# Designing a minibinder for a bacterial acyl-CoA thioesterase

Target, a bacterial acyl-CoA thioesterase: MQMEPLRVRVRYAETDQMGVAHHAAYLVWFEAARTEYLRFLGFSYRHLEESGLFLPVVESLCRYRDPVTYDDVLKITARLQELRRVRITLAYRACKEDDSLSAEGYTVHALLNREGKPVSFPADLRAALAAALGSTK

Starting binder: MKFFKNLEIRIKIIEKGDTIEFIFIFKLGDKESIVTVTRKKGQNFLEYFEEGFDYAEKKFLKKVEKS

A model of the two together, with the target as the first chain:
């Protein structure tokens, strides 16, 4: 299962006075890629939440390698890295157009019910996640 | 804040009753800065996250500049 990278053009609002992208901007770009990746797997946050399931971030990591500046284009990928009973880990890469690495990281998410309690993934969702994990390198 | 090559930013988000706790961990080589920000649930989550992130960046920068 393959998905094209999300392309992001760096905007002034995402940069400092020197035109260099803020560290926090990467977290927003990763979130956008995650949302598209989950949709590609057949799931959306909205649909999950309408059914009483919530998938908040409980941990985020970003490692910064090379800066990007206003009007640069990044290719952002998200992939499922780990599937546990009540948690998933998604991994991210932000690459420049020449495929050099700008940043990489991960997020850990817990599946919660409306009461905020961790719950196991429903069978159909777990099967889709397991299939996605088996198809990644 | 200036871009620091090989900076690692880890954020842990912990829900405790009616509060939410953000733990920001900035690491560059052997330097580490840990900042905890706690806010009440039902407030502007994104605004408080951004304010906390900015605060943590300032603390980290001061630590790096003292070395």

All structures and binding outcomes described here are computed predictions rather than measurements.

## Candidate 1

The binder receives Lys2 to Arg, Phe4 to Ile, Gly52 to Ala and Asp54 to Phe. Loop residues Lys2 and Phe4 graze the target's His23, Phe4 also brushing Tyr64, while the two helix residues make no lasting contact.

Predicted binding is improved, and this becomes the best design so far. Ile4 rests against the target's His23 and forms a backbone hydrogen bond to it, and the binder's Phe3 now reaches His23 and Tyr26. Phe54 adds an aromatic ring against the target's His22 and Ala24. Fuller coverage of this patch probably helps, though no single substitution can take the credit.

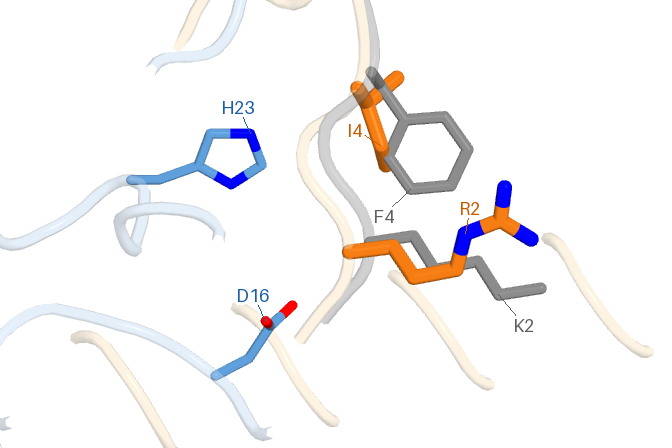
Phe4 to Ile and Lys2 to Arg near target Asp16 and His23, with old side chains gray, new ones orange and target residues blue. Here and below, any dashes link polar atoms that lie close in one sampled model; only those that persist from model to model count as bonds in the text.

## Candidate 2

The substitutions are Met1 to Thr and Ile11 to Leu. Met1 skims the target's Asp16, and Ile11, in the binder's first strand, pairs with the backbone of target Ser60.

Predicted binding is unchanged, so neither is kept. Leu11 preserves the pairing, as expected of a hydrogen bond between main chains.

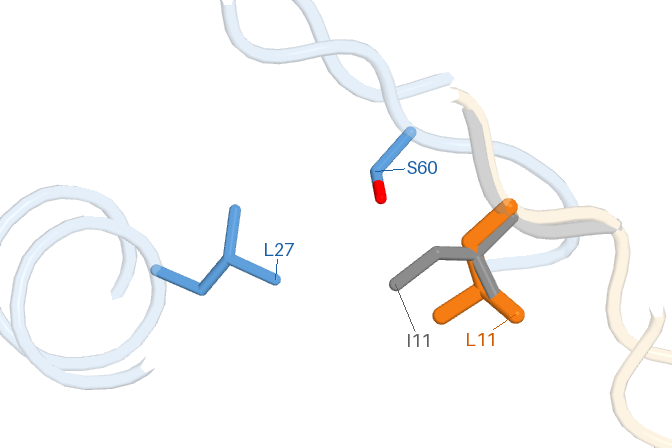
Ile11 to Leu, with target Leu27 and Ser60.

## Candidate 3

Met1 to Ile accompanies Phe53 to Trp. Met1 lies loosely by the target's Asp16, whereas Phe53 presses from the binder's helix against target His23, Ala24 and Leu27.

The candidate ranks worse. Trp53 meets the same partners, but the binder's Phe54 loses target His22. The larger ring may crowd its neighbor.

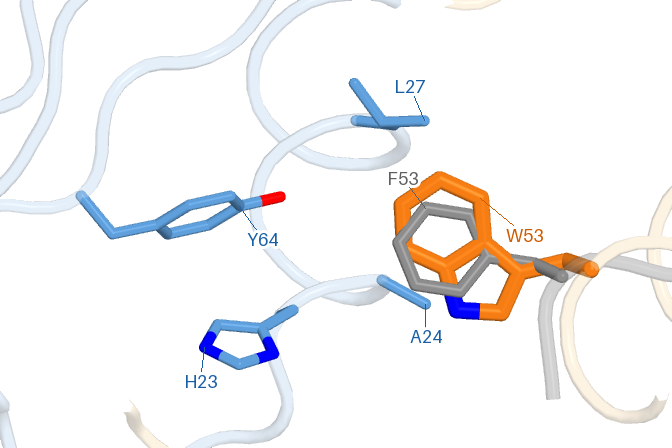
Phe53 to Trp, with target His23, Ala24, Leu27 and Tyr64.

## Candidate 4

Next come Lys5 to Gln and Arg10 to His. Lys5 forms a salt bridge with the target's Asp66. Arg10 forms one with target Glu59, lies along Leu61 and hydrogen-bonds to Tyr106.

The ranking holds level, and the best design so far stands. Gln5 hydrogen-bonds to the target's Asp66 and Arg65 backbone, and His10 to Glu59. Hydrogen bonds apparently serve about as well as charge pairs here.

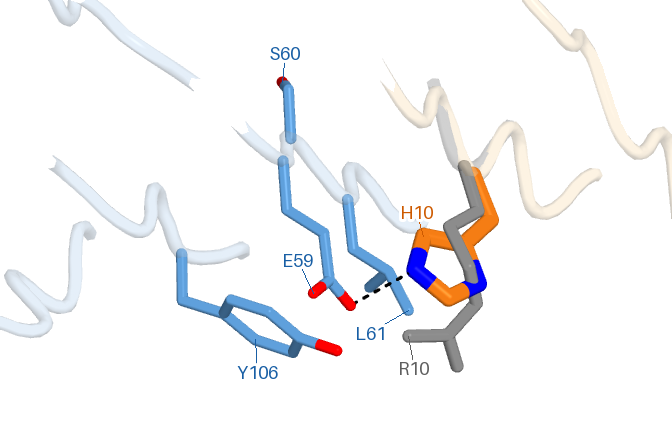
Arg10 to His, with target Glu59, Ser60, Leu61 and Tyr106.

## Candidate 5

This candidate combines Met1 to Trp, Arg10 to Leu, Lys12 to Ser and Glu57 to Val. Met1 and Lys12 have only marginal contacts. Arg10 bonds to the target's Glu59 and Tyr106, and Glu57 hydrogen-bonds to target His23.

Predicted affinity decreases. Leu10 and Val57 cannot make those polar bonds, and the binder's Phe3 and Ile4 also release target His23. Any of these losses could contribute.

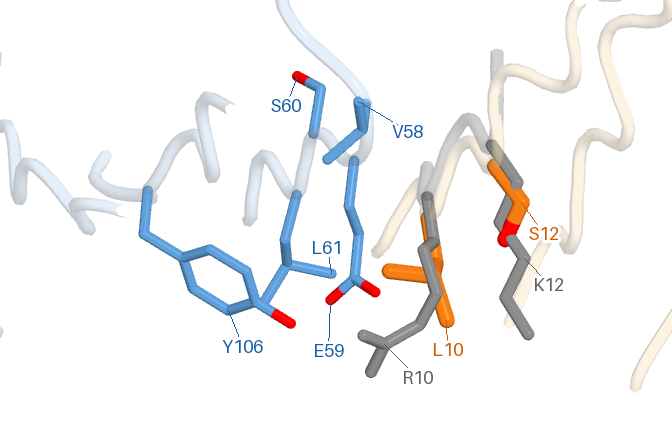
Arg10 to Leu and Lys12 to Ser, with target Val58, Glu59, Leu61 and Tyr106.

## Candidate 6

Phe3 to Leu is paired with Phe53 to Trp. Phe3 nestles among the target's His23, Tyr26 and Tyr64 through Pro67, while Phe53 covers target His23, Ala24 and Leu27.

Predicted binding is sharply reduced. Leu3 loses the target's Arg65, and the binder's Phe54 lets go of both target His22 and Ala24. The drop exceeds that of candidate 3, which also has Trp53, suggesting that leucine fills this aromatic site less well than a flat ring.

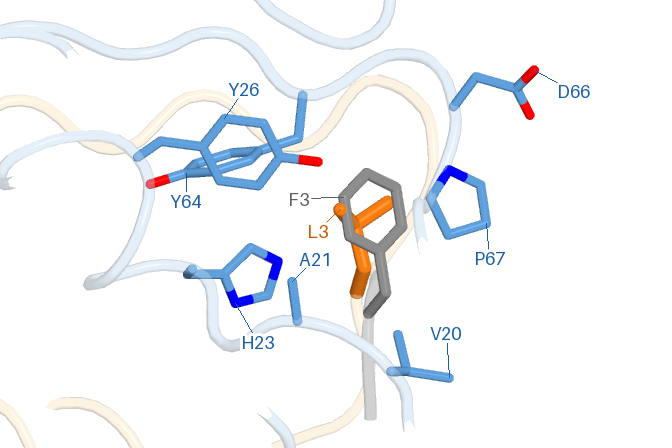
Phe3 to Leu, with target Val20, His23, Tyr26, Tyr64 and Pro67.

## Candidate 7

The substitutions are Ile4 to Glu, Lys5 to Pro, Glu8 to Met and Phe49 to Met. On the target, Ile4 holds His23, Lys5 and Glu8 form salt bridges with Asp66 and Arg63 respectively, and Phe49 leans on Leu27.

This combination ranks worse. Both salt bridges vanish, Met49 only grazes target Leu27, and the binder's loop withdraws from target His23 and Tyr26. The cost may be spread over several sites.

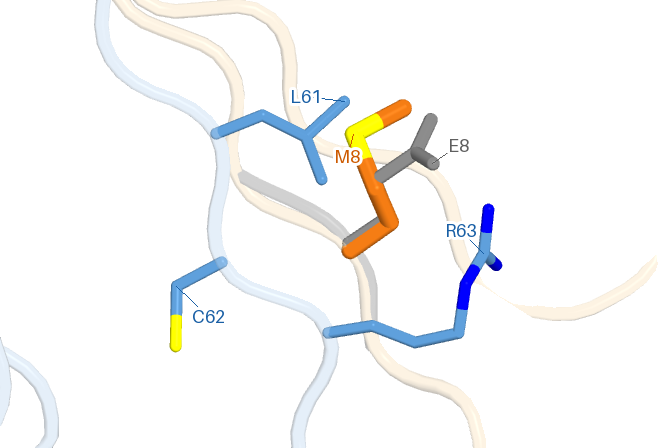
Glu8 to Met, with target Leu61, Cys62 and Arg63.

## Candidate 8

Here the changes are Arg10 to Asn and Phe49 to Tyr. Arg10 engages the target's Glu59, Leu61 and Tyr106, and Phe49 contacts target Leu27.

Predicted affinity stays about the same, and neither is adopted. Asn10 hydrogen-bonds to the target's Glu59 and Ser60 backbone, while the binder's Lys12 takes over the salt bridge. Tyr49 keeps target Leu27 and bonds to Ser60. Again, other polar contacts seem able to replace arginine's.

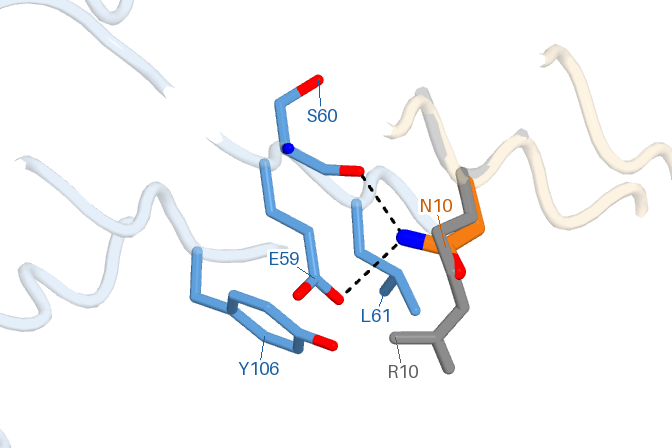
Arg10 to Asn, with target Glu59, Ser60, Leu61 and Tyr106.

## Candidate 9

Met1 to Ser comes with Glu50 to Val. Met1 brushes the target's Asp16, and Glu50, in the helix, brushes target Val28.

Predicted affinity increases, making this the best design so far, with both substitutions carried forward. Ser1 settles against the target's Met18 and Val20, Arg2 gains a backbone hydrogen bond to target Asp16, and Phe3 reaches target Val20. Val50 lightly contacts the target's Ala24 and Val28. Either the closer fit of the N-terminus or the removal of a charge beside nonpolar surface could account for the gain.

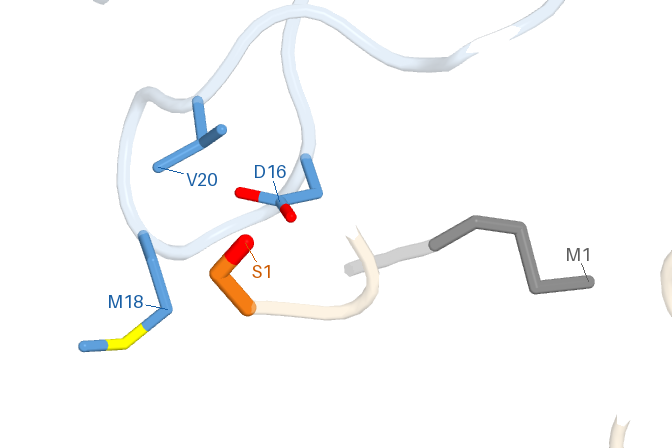
Met1 to Ser, with target Asp16, Met18 and Val20 and the old binder overlaid on the new pose.

## Candidate 10

This candidate carries Phe3 to Met, Lys12 to Arg, Phe49 to Trp and Glu57 to Thr. Phe3 fills its site by the target's Tyr26, and Lys12 skims target Val58 and Glu59. Phe49 meets target Leu27, and Glu57 bonds to target His23.

It ranks far worse. Arg12 gains a salt bridge to the target's Glu59, and Trp49 extends to target Val57 and Ser60. However, Met3 loses target Val20 and Arg65, and Thr57 lacks the hydrogen bond. Losing the ring at position 3 is a plausible cause, as in candidate 6.

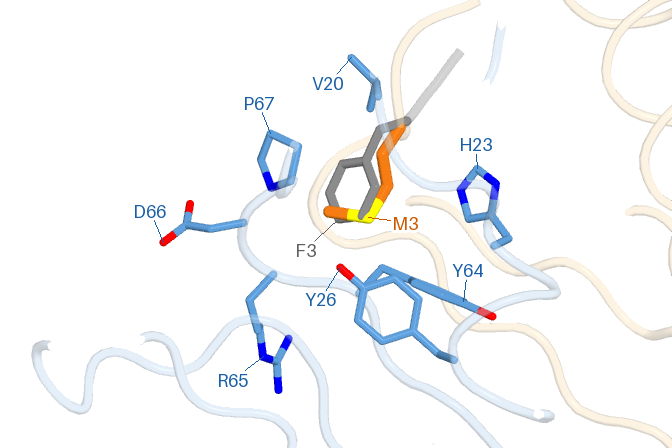
Phe3 to Met, with target Val20, His23, Tyr26, Tyr64 and Arg65.

## Candidate 11

Ile9 to Leu joins Phe53 to Tyr. Ile9 pairs with the backbone of the target's Cys62 and touches Tyr64, while Phe53 sits against target His23, Ala24 and Leu27.

Predicted binding is reduced. Leu9 keeps the pairing but loses target Tyr64. Tyr53 hydrogen-bonds to target His23 but leaves Leu27, perhaps because satisfying the hydroxyl draws the ring off nonpolar surface.

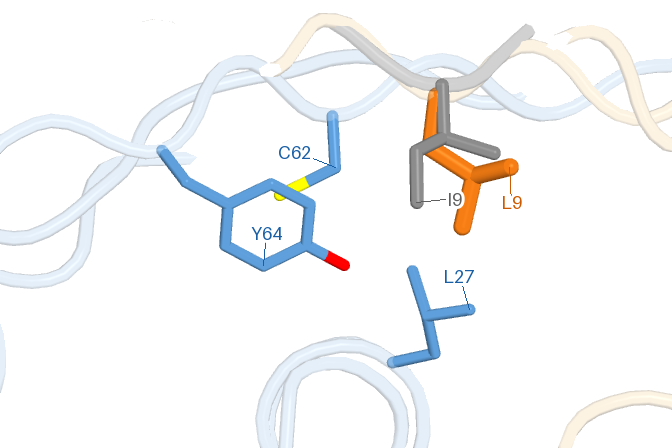
Ile9 to Leu, with target Leu27, Cys62 and Tyr64.

## Candidate 12

Ile9 to Lys is now combined with Phe53 to Tyr. The original residues contact the target's Cys62 and Tyr64, and its helix around Ala24, respectively.

Predicted affinity falls steeply, and the binder docks differently. Lys9 pairs with the backbone of target Tyr64 instead of Cys62, and Tyr53 retains only target His23. Since only position 9 differs from candidate 11, lysine explains the further drop, probably because its charge suits the original site poorly.

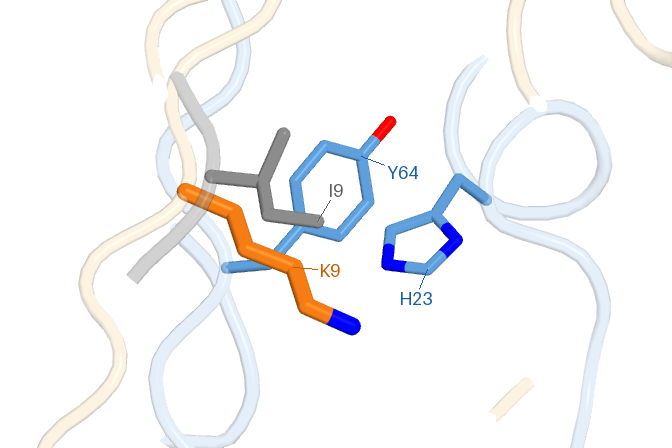
Ile9 to Lys, with target His23 and Tyr64 and the old binder overlaid on the new pose.

## Candidate 13

The substitutions are Phe3 to Tyr, Glu8 to Leu, Ile9 to Ser and Lys12 to Ile. Phe3 occupies the target's aromatic site, and the other three run along the target strand, at Arg63, Cys62 and Glu59 respectively.

The design ranks much worse and again shifts pose. Ser9 pairs with the target's Tyr64, Ile12 moves to target Leu61, and Tyr3 has no stable partner. The strand appears to slip out of register, possibly because its pattern of polar and nonpolar side chains is altered.

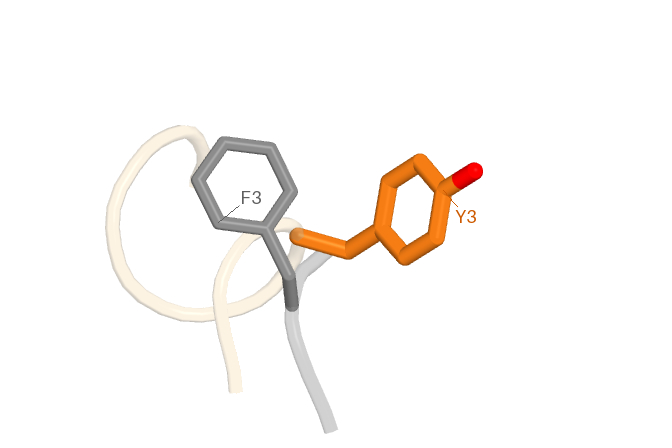
Phe3 to Tyr, with the old binder overlaid on the new pose and no target residue near enough to draw.

## Candidate 14

Ser1 to Gly is tested with Glu15 to Asp. Ser1 contacts the target's Met18 and Val20, and Glu15 has no regular partner.

Predicted binding is essentially unchanged, and the best design so far remains. The N-terminal contacts gained in candidate 9 disappear, so they seem dispensable. This hints that Val50 contributes to that earlier gain.

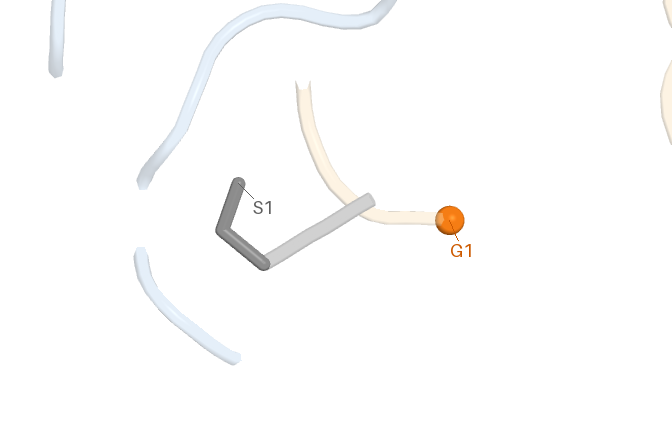
Ser1 to Gly, with the old binder overlaid on the new pose and no target residue within drawing range.

## Candidate 15

The changes are Ser1 to Tyr, Phe3 to Leu, Ile4 to Leu and Leu7 to Ile. On the target, Ser1 meets Met18 and Val20, Phe3 spans the site from Tyr26 to Pro67, Ile4 holds His23, and Leu7 pairs with Tyr64.

Predicted affinity decreases. Ile7 maintains the pairing, but Leu3 keeps only target Pro67, and Tyr1 and Leu4 make just glancing contacts. The loop has probably lost its anchor.

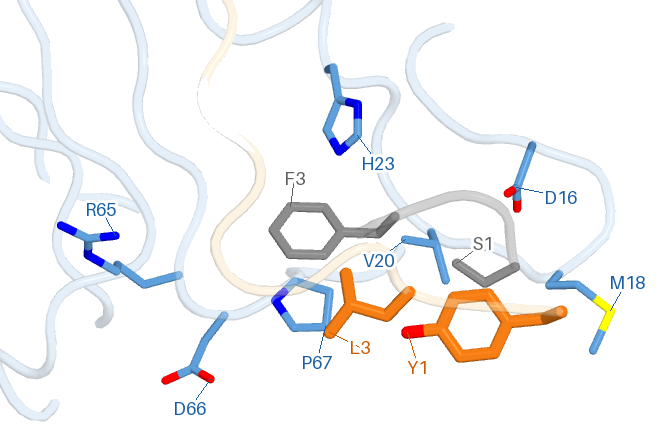
Phe3 to Leu and Ser1 to Tyr, with target Asp16, Met18, Val20, His23 and Pro67.

## Candidate 16

Lys5 to Pro accompanies Ile9 to Ala. Lys5 bridges to the target's Asp66, and Ile9 contacts target Cys62 and Tyr64.

The candidate ranks about the same and is not retained. The salt bridge goes at no evident cost. Ala9 preserves the backbone pairing, and the binder's Leu7 now contacts target His23 and Tyr64, perhaps compensating for the smaller side chain.

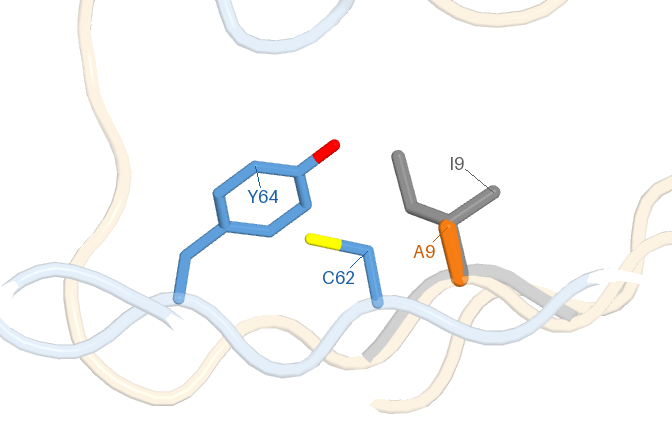
Ile9 to Ala, with target Cys62 and Tyr64.

## Candidate 17

Ile9 to Tyr is paired with Phe49 to Tyr. Ile9 lies by the target's Cys62 and Tyr64, and Phe49 by target Leu27.

Predicted binding is reduced. Tyr9 spreads across the target's Leu27, Ser60, Leu61, Cys62 and Tyr64, so the contacts alone do not explain the decline. Tyr49 is tolerated in candidate 8, suggesting that Tyr9 overfills the space, alone or together with Tyr49.

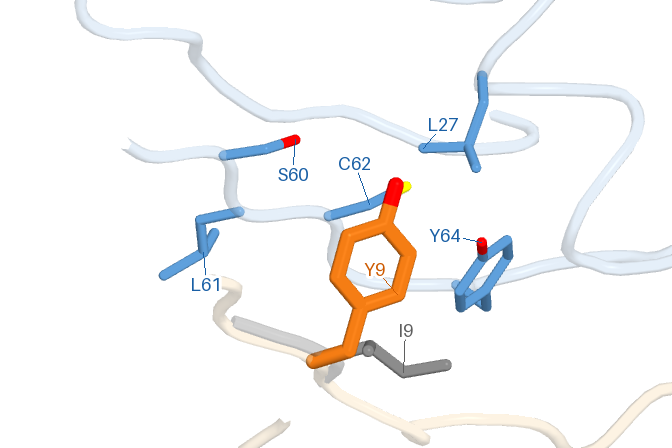
Ile9 to Tyr, with target Leu27, Ser60, Leu61, Cys62 and Tyr64.

## What this target favors

The best design overall is candidate 9, which includes the substitutions of candidate 1 and ranks better than the start: SRFIKNLEIRIKIIEKGDTIEFIFIFKLGDKESIVTVTRKKGQNFLEYFVEAFFYAEKKFLKKVEKS

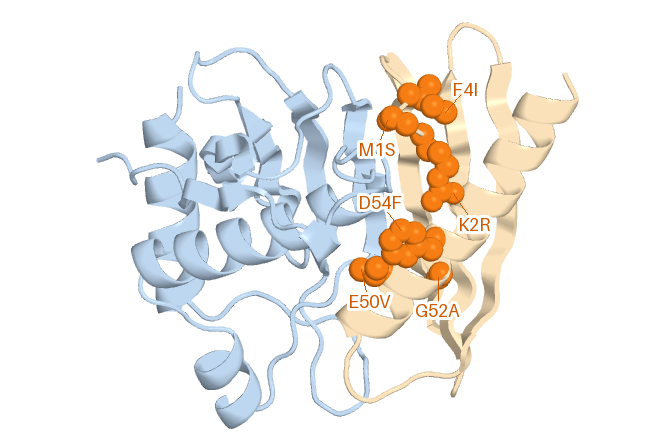
The final complex, with the target pale blue, the binder pale orange and side chains that differ from the start as orange spheres.

The predictions favor a binder strand, residues 6 to 13, paired in register with the target's Val58 to Tyr64. Position 9 suits a modest nonpolar side chain such as Ile or Ala, and designs with Lys, Ser or Tyr there fare worse. Position 10 accepts varied polar partners for target Glu59. The salt bridge from Lys5 appears optional, while that from Glu8 is lost only in poorer designs.

Around the target's His23, the predictions favor Phe3 and Ile4 from the loop, and Phe53, Phe54 and a hydrogen-bonding Glu57 from the helix, with Phe or Tyr at position 49 covering target Leu27. Every candidate that replaces Phe3 or Phe53 ranks lower, although always alongside other substitutions. Aliphatic residues at position 3, larger or hydroxylated rings at position 53, and charge at position 9 are therefore best avoided.